The starting design is a 63-residue minibinder directed at a DUF1579 domain-containing protein. All structures here are computed, and each reported effect comes from modelling the interface rather than from measurement.

Target sequence: MRQPQVLNALTISLLLSAALIAGHVRAQQMDHGAMTVAATPAPANAGERELAKVKGLIGTWDAPMGGKTMTDVFKPFAFGTAVLGEEWLDGKQVTATVFYVVDGELRADHYCDYLNQPRYAAKASADPAVIDLQFREATNLDAHPAHFHGTTWKVVDATHLVQDWYIVGGKKVGAVAHLEFVKRPQPAA

Starting design: MIITIIGMTPDPNDPDRLLLVVHVITDDGGTITLNVYVDKDDLSDDDDLEDIIDDIYRIVIFL

Folding the sequences together gives this model.
């Protein structure tokens, strides 16, 4: 049983050599910490300092809400450049919020069951226990004017988080939703 | 849905506003009690009252 004839190595070499040399040099110079976790650098700006406060909340938190349970789940997102906040009501996810930094400012984009998407910027605070998200804009307010107009968070301790959400009805009425979260125990790694 | 105003006090943070205690019975039989802020002059005009009720409805329908 004879193998097929070997392809002409000269033709294949000419097509691959330049691409492989350039790619090989870049790969060799890009020795990265795949085997080591690099220490997180000190936050470079106010937005990164505020994001670090949100990263401190990674985990699962429960709060009573009018006979129901609100559950917030904070996760690392986008390779650690963001945090995803999932909001669950009685075990069904209803909303989500993404926290990220642009132009040295912490932003938060909320995807809401009021059928709009409010967007916030943090008022930076030297208090490490305070996160203060102020309204910037929202989508769909013409059709869906009720929205969360901002929120103030207080980290009371490692397992207690208080949130006040400022609600506007669109025309005449404002309200505050007050949530007192307790952190679920984390399983051992 | 049934909306009842069960309390009314001045807003301590804004003298032009009232704090209303609103009790809501939802169509599924659940209850919600919330505090809302309104301009006190809006309670005397039928069009403003309609806007207040519409706003309360919009706030509570997803709670």
């Amino acid at each position: 049983m004879r193998q097929p004839q070997v392809l002409n190595a000269l033709t294949i070499s000419l097509l691959l050599s330049a691409a492989l040399i350039a790619g090989h040099v870049r790969a060799q110079q890009m020795d990265h910490g795949a085997m080591t976790v690099a220490a997180t650098p000190a936050p470079a700006n106010a937005g990164e300092r505020e994001l670090a406060k949100v990263k401190g909340l990674i985990g699962t938190w429960d709060a009573p809400m009018g006979g129901k349970t609100m559950t917030d789940v904070f996760k690392p997102f986008a390779f650690g450049t963001a945090v995803l906040g999932e909001e669950w009501l009685d075990g069904k996810q209803v909303t989500a919020t993404v926290f990220y930094v642009v132009d040295g400012e912490l932003r938060a984009d909320h995807y809401c069951d009021y059928l709009n998407q409010p967007r916030y910027a943090a008022k930076a605070s030297a208090d490490p226990a305070v996160i203060d998200l102020q309204f910037r804009e929202a989508t769909n307010l013409d059709a869906h004017p009720a929205h969360f107009h901002g929120t103030t968070w207080k980290v009371v301790d490692a397992t207690h988080l208080v949130q006040d959400w400022y609600i506007v009805g669109g025309k005449k009425v404002g309200a505050v939703a007050h949530l007192e979260f307790v952190k679920r125990p984390q399983p051992a790694a | 849905m049934i909306i009842t105003i069960i309390g009314m006090t001045p807003d301590p943070n804004d003298p032009d506003r009232l704090l209303l205690v609103v009790h809501v019975i939802t169509d599924d039989g659940g209850t919600i009690t919330l505090n809302v802020y309104v301009d006190k002059d809006d309670l005397s005009d039928d069009d403003d009252l309609e806007d207040i009720i519409d706003d309360i409805y919009r706030i509570v329908i997803f709670l």

The binder's strand 3 lies beside a target strand, with a backbone hydrogen bond from binder Tyr37 to target Gly174. Its helix 2 runs along the target loop from Gly169 to Val173 and reaches as far as target Tyr114. Binder Asp42, Asp48 and Asp51 form salt bridges with the loop's Lys171 or Lys172. Each trial is compared with the parent, the best design up to that point.

## Trial 1

Is the F62G variant predicted to bind the target more strongly?

Prediction: Yes, it appears to bind more strongly. Phe62, in the binder's helix 2, rests on target Asp113, Tyr114 and Leu115, whereas glycine only grazes the first two. Binder Asp55 gains contact with target Gly170, and binder Arg58 no longer sits near the like charge of target Lys171. Removing the ring may let the helix settle better against the loop. F62G is carried forward.

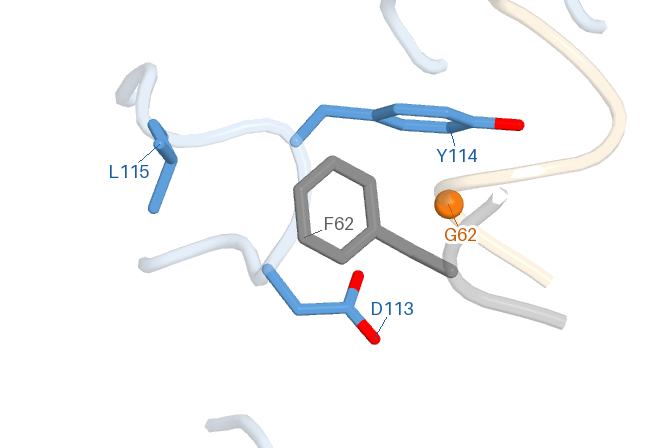
F62G beside target Asp113, Tyr114 and Leu115, with the old side chain gray, the new one orange and target residues blue. Throughout, dashed lines are the polar contacts of just the one model drawn; a bond that most other predictions lack is treated as absent in the text.

## Trial 2

Which tag fits the D55E variant: better, worse or tie?

Prediction: Better. Binder Asp55, in helix 2, hydrogen-bonds to the backbone of target Lys171, Lys172 and Val173. Glutamate keeps these bonds and adds Gly170, so its extra methylene probably places the carboxylate better among the loop's amide groups. Binder Asp51 switches its salt bridge from target Lys171 to Lys172, while binder Asp42 loses its own. D55E joins the parent.

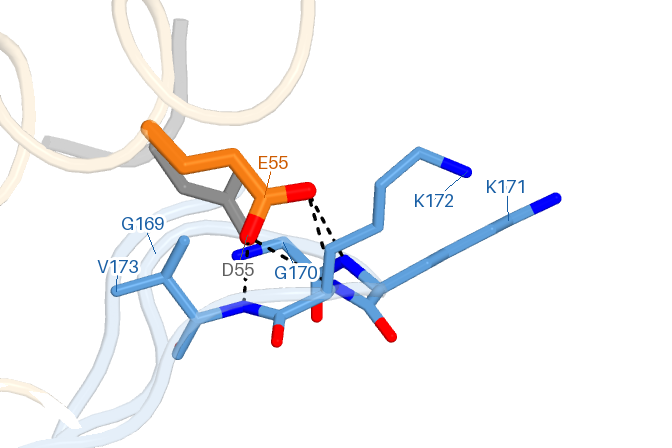
D55E with target Gly169 through Val173, the old binder laid onto the new pose.

## Trial 3

What's the binding outcome of I32F/N35T/Y37F?

Prediction: An improvement. All three replacements lie in the binder's strand 3. Phe37 keeps the backbone bond to target Gly174 and now packs on that glycine as well as Ala175. Position 35 still only brushes Ala175, and position 32 has no lasting contact before or after. Threonine suits a strand, and phenylalanine suits a small nonpolar patch, but the pose shifts and no single replacement can take the credit. All three are kept.

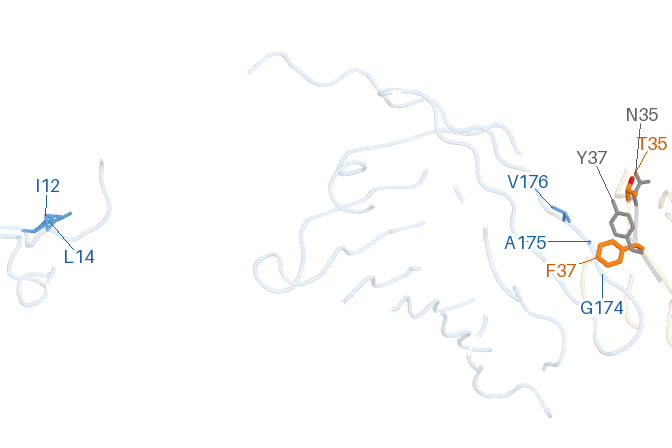
Y37F and N35T near target Gly174, Ala175 and Val176.

## Trial 4

Is the D48V variant expected to bind more strongly than the parent?

Prediction: No, it appears comparable. Binder Asp48, in helix 2, forms a salt bridge with target Lys172, against which valine can only pack. The pose shifts, and binder Asp42 and Asp51 also lose touch with that lysine. Losing these charge pairs costs little, perhaps because water competes for them. The parent stays.

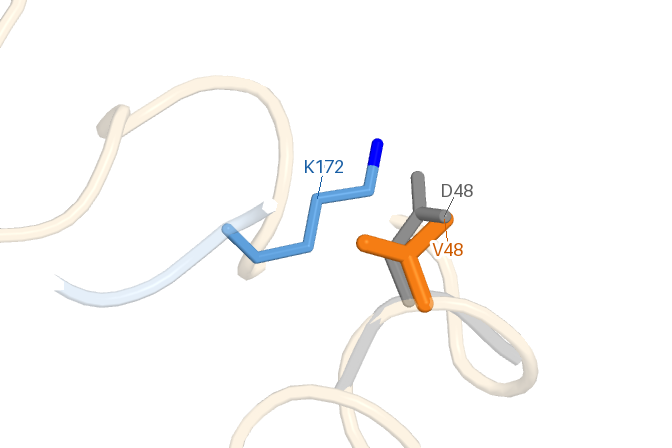
D48V next to target Lys172.

## Trial 5

Is the D42A/D48R/R58M variant better, worse or a tie?

Prediction: Worse, by a large margin. In the binder's helix 1, Ala42 loses the aspartate's contact with target Lys172, and in helix 2, Arg48 replaces a salt bridge to that lysine with a like charge that hardly reaches it. Binder Met58 gives up arginine's packing on target Pro145 and its hydrogen bond to the Gly169 backbone. Any of these losses could contribute, and the parent is unchanged.

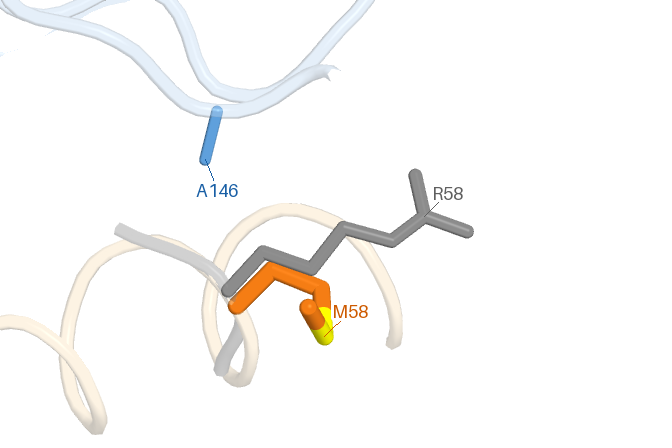
R58M near target Ala146, the old binder laid onto the new pose.

## Trial 6

What does D48A/I52V/I61S do to binding?

Prediction: It improves it. In the binder's helix 2, Ala48 drops the salt bridge but still touches target Lys172, and Val52 covers Lys172 and Val173 as isoleucine does. Position 61 stays out of steady contact. New packing appears between binder Leu34 and target Ala175, binder Arg58 and target Ala146, and binder Leu63 and target Ile167, though binder Val38 loosens from Val173. Smaller side chains may allow a closer fit, but their separate effects are unknown. This variant becomes the parent.

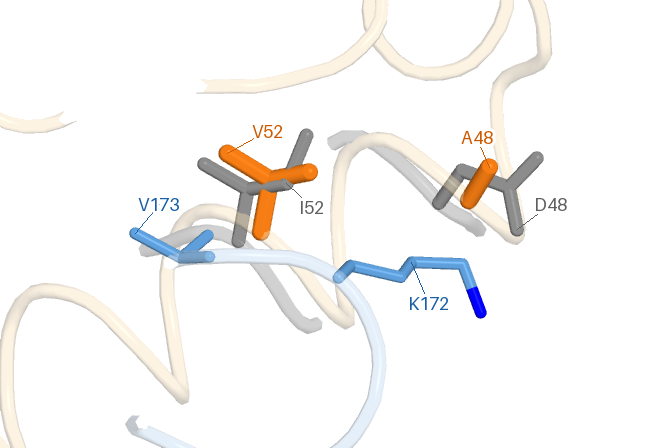
I52V and D48A against target Lys172 and Val173.

## Trial 7

Is the F37W/A48G/E55K variant predicted to bind more strongly?

Prediction: No, it appears to bind far more weakly. No reliable pose emerges, so only the parent's contacts offer clues. Binder Lys55 cannot accept the hydrogen bonds that glutamate takes from the target's backbone, and it brings positive charge to a loop bearing two lysines. Binder Trp37 adds bulk at the strand pairing, and Gly48 may loosen helix 2. None is retained.

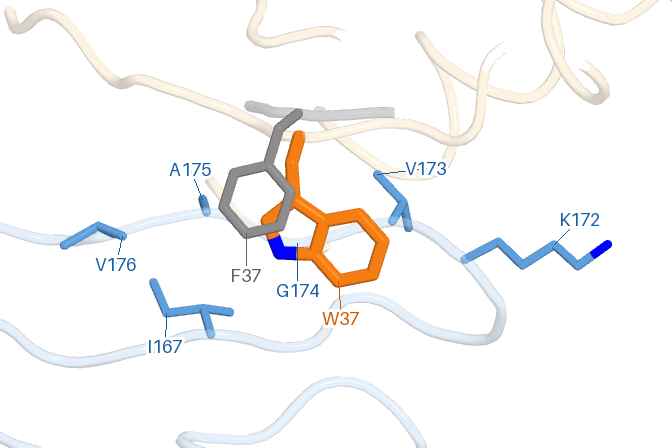
F37W with target Ile167 and Lys172 through Val176.

## Trial 8

How would you tag the D28N/D39H/D51E variant: better, worse or tie?

Prediction: Tie. The binder's loop position 28 has no steady contact, and position 39, in strand 3, only skims target Lys172 with either side chain. Binder Glu51 packs on that lysine without the aspartate's salt bridge, while binder Asp42 forms one. One charge pair seems to stand in for another. The parent stays.

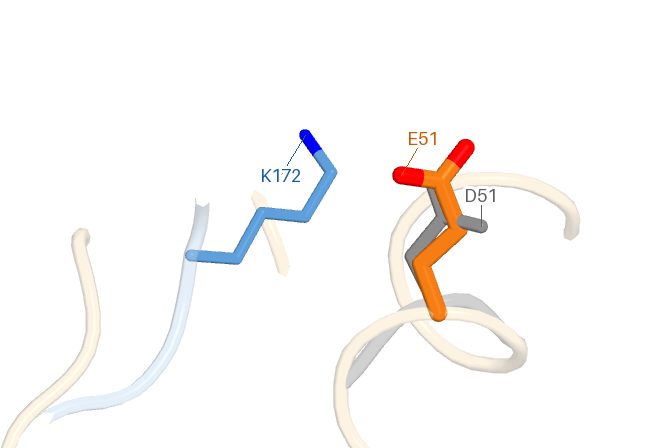
D51E beside target Lys172.

## Trial 9

What's the binding outcome of G7D/D39H/D51E?

Prediction: No meaningful shift. Position 7, in the binder's strand 1, stays clear of the target, and His39 is again marginal. This time binder Glu51 keeps the salt bridge to target Lys172 and binder Asp42 adds another, while binder Ala48 loses contact. The extra charge pair brings no evident gain, and the replacements are dropped.

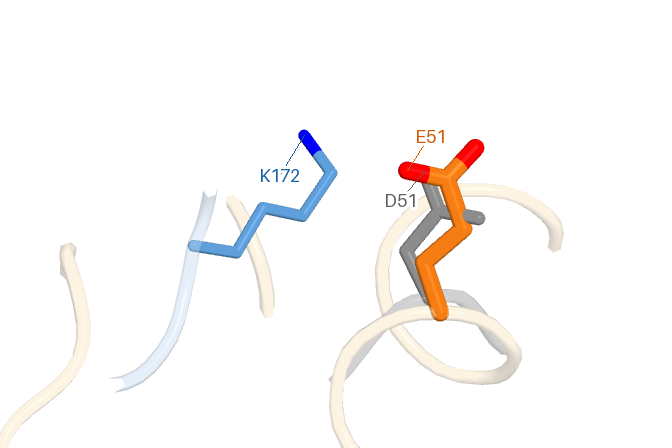
D51E and target Lys172.

## Trial 10

Is the F32L/F37H/E55W variant expected to bind the target more strongly?

Prediction: No, it appears to bind much more weakly. The variant cannot be placed with confidence. Binder Trp55 puts a large ring where a carboxylate bonds to the target loop, a plausible cause. However, binder His37 also makes the contact with target Gly174 and Ala175 more polar, and binder Leu32 replaces a ring that grazes target Gly66. The parent stands.

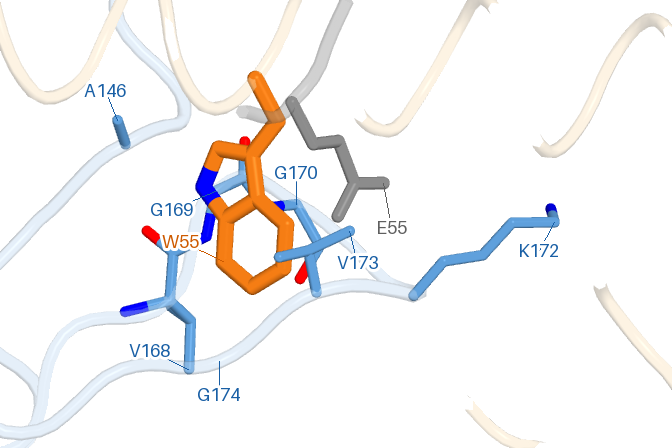
E55W near target Gly169, Gly170, Lys172 and Val173, the variant laid onto the parent's pose.

## Trial 11

Which tag suits the E55D/R58H/G62A variant: better, worse or tie?

Prediction: Worse. In the binder's helix 2, Asp55 loses the hydrogen bond to target Gly170. Binder His58 still packs on target Pro145 but loses Ala146 and the bond to Gly169. Binder Ala62 gains packing on target Tyr114, and the pose shifts. Shorter reach at 55 and 58 is a reasonable explanation, consistent with trial 2, though the alanine may also matter. Nothing is carried forward.

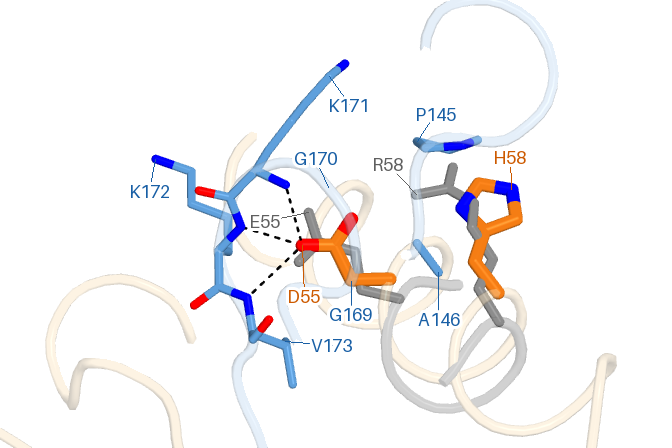
E55D and R58H with target Pro145, Ala146 and Gly169 through Val173.

## Trial 12

How does V38Y/E55S/I59S affect binding?

Prediction: A large reduction. No dependable pose is found. In the parent, binder Ile59 lies against target Ile167, Val168, Gly169 and Val173, a largely nonpolar surface that serine would cover poorly. Binder Ser55 is probably too short to reproduce glutamate's bonds, and Tyr38 adds bulk to strand 3 near target Lys172 and Val173. The causes cannot be separated, and the parent remains.

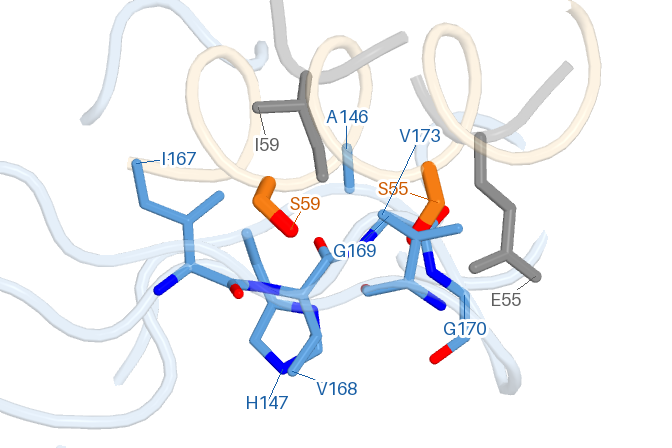
I59S and E55S near target Ile167 through Gly170 and Val173, the variant laid onto the parent's pose.

## Trial 13

Is the R58V variant predicted to bind more strongly?

Prediction: No, it appears to bind more weakly. Binder Arg58 packs on target Pro145 and Ala146 and hydrogen-bonds to the Gly169 backbone, while valine merely brushes Tyr114 and Ala146. The pose shifts, and a new backbone bond from binder Thr35 to target Val176 does not make up the loss. This lone replacement suggests that arginine's length and hydrogen-bonding tip are useful here. Arg58 stays.

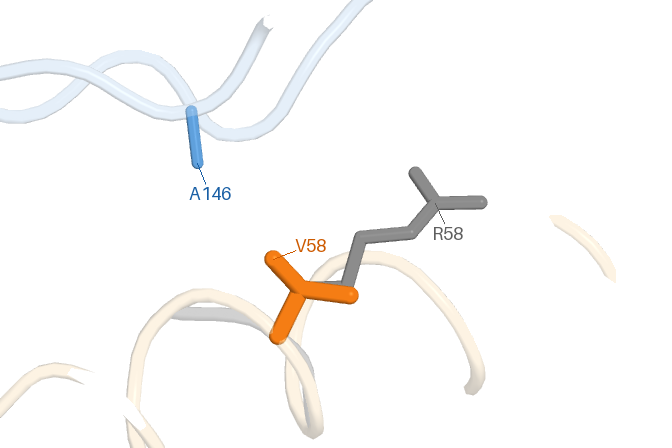
R58V near target Ala146, the old binder laid onto the new pose.

## Trial 14

Is the D51E variant better, worse or a tie?

Prediction: Tie. Either acid at this position in the binder's helix 2 packs on target Lys172 and forms a salt bridge with it. As in trials 8 and 9, binder Asp42 gains a bridge and Ala48 loses contact. The flexible lysine can probably accommodate either length. The parent keeps Asp51.

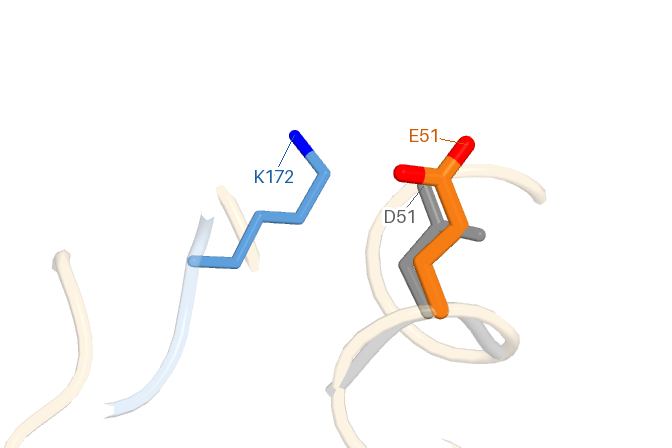
D51E alongside target Lys172.

## Trial 15

What's the binding outcome of V52W?

Prediction: A large reduction. Binder Val52 fits against target Lys172 and Val173, whereas tryptophan keeps only Val173. Strand 3 rearranges its contacts too: binder Leu34 leaves target Ala175 and binder Val36 leaves Val173, although Thr35 gains a backbone bond to target Val176. The ring seems too bulky for a site that takes valine or isoleucine. Val52 is retained.

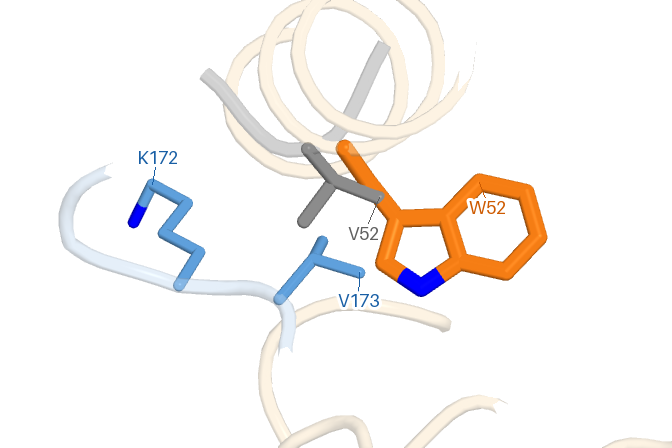
V52W against target Lys172 and Val173.

## Trial 16

Is the V52I/E55W/I59V variant expected to bind more strongly?

Prediction: No, it appears to bind far more weakly. Its placement on the target is uncertain. Binder Ile52 restores a residue that earlier parents tolerate, and Val59 trims the side chain that covers target Ile167 and Val173. Removing the carboxylate at binder position 55 is the more drastic change and the likelier cause, though it is not tested alone. The parent stays.

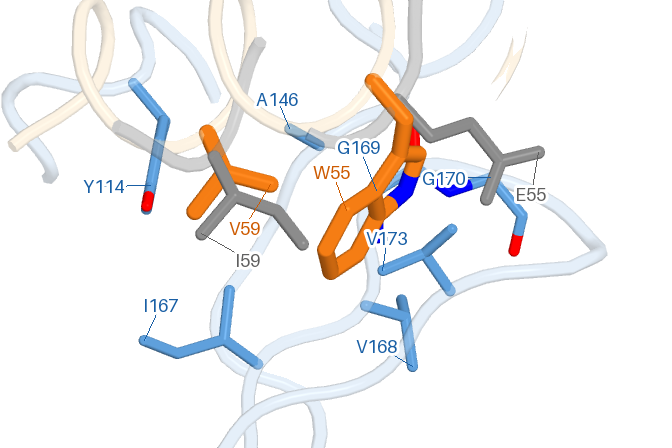
E55W and I59V near target Tyr114, Ile167 through Gly170 and Val173, the variant laid onto the parent's pose.

## Trial 17

How would you tag the A48E/D51G/E55Y variant: better, worse or tie?

Prediction: Worse, and markedly so. No trustworthy pose results. Binder Tyr55 cannot mimic the carboxylate held by the target's backbone, and Gly51 removes a salt bridge to target Lys172 and may destabilize helix 2. Binder Glu48 offers an acid near that lysine but does not rescue the combination. All three are discarded.

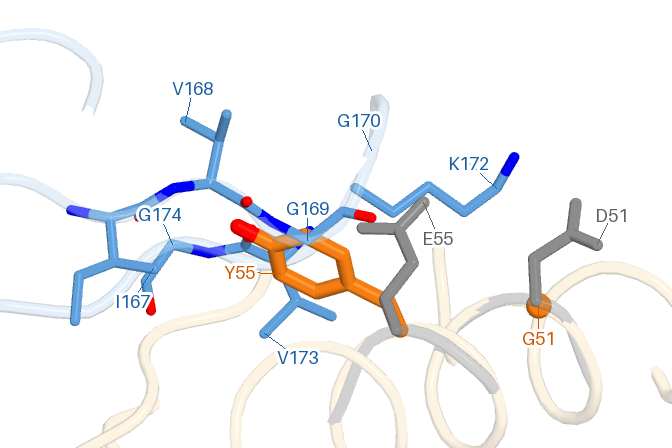
E55Y and D51G near target Gly169, Gly170, Lys172 and Val173, the variant laid onto the parent's pose.

## Trial 18

What does E50A do to binding?

Prediction: No meaningful shift. This position in the binder's helix 2 makes no lasting target contact as glutamate or alanine, which probably explains the tolerance. Binder Val38 gains packing on target Val173, while binder Leu63 loses target Ile167. The parent is unchanged.

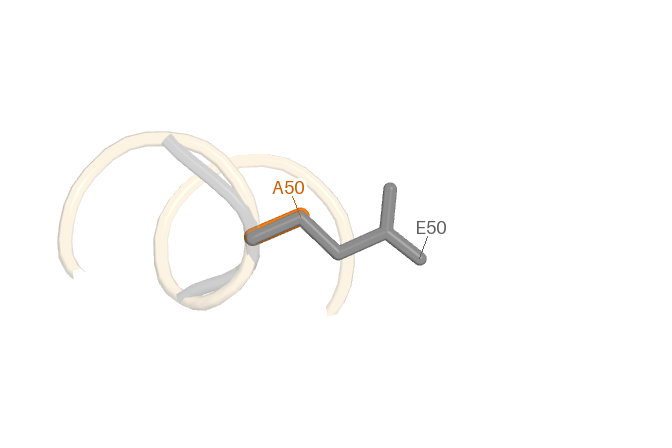
E50A, the old binder laid onto the new pose, with no target residue close enough to be drawn.

## What the target wants

The best design comes from trial 6 and carries I32F/N35T/Y37F/D48A/I52V/D55E/I61S/F62G. It is predicted to bind far more strongly than the start, with a confidently modelled interface.

Final design: MIITIIGMTPDPNDPDRLLLVVHVITDDGGTFTLTVFVDKDDLSDDDALEDVIDEIYRIVSGL

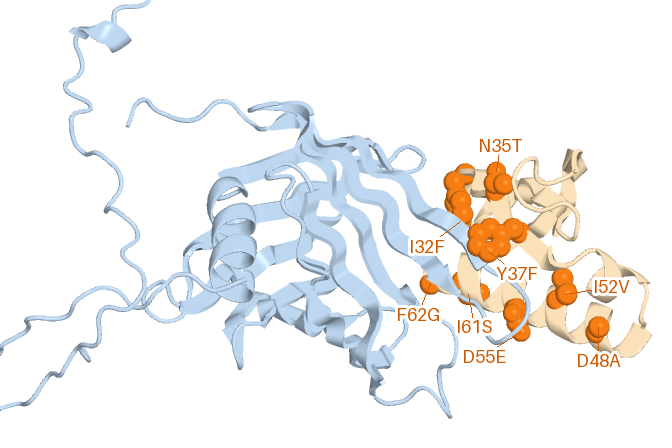
The final complex, with the target pale blue, the binder pale orange and the side chains that differ from the start as orange spheres.

The predictions favor a binder that holds the backbone of the target loop from Gly169 to Val173. Glutamate at binder position 55 does this better than aspartate, and arginine at 58 adds a bond to target Gly169 while packing on Pro145 and Ala146. Around target Val173 and Ile167, the favored design places moderately sized aliphatic residues: Val36, Val52, Ile56, Ile59 and Leu63. Its Phe37 pairs with target Gly174 through the backbone and, with Leu34, covers Ala175.

Salt bridges to target Lys172 look negotiable: binder position 51 takes either acid, and 48 needs no charge. At binder position 62, glycine is favored over phenylalanine despite making less contact.

The predictions argue against tryptophan at binder position 52 and against giving up Arg58. Above all, they disfavor losing the acid at 55: every variant without it lacks a reliable pose, although each also carries other replacements.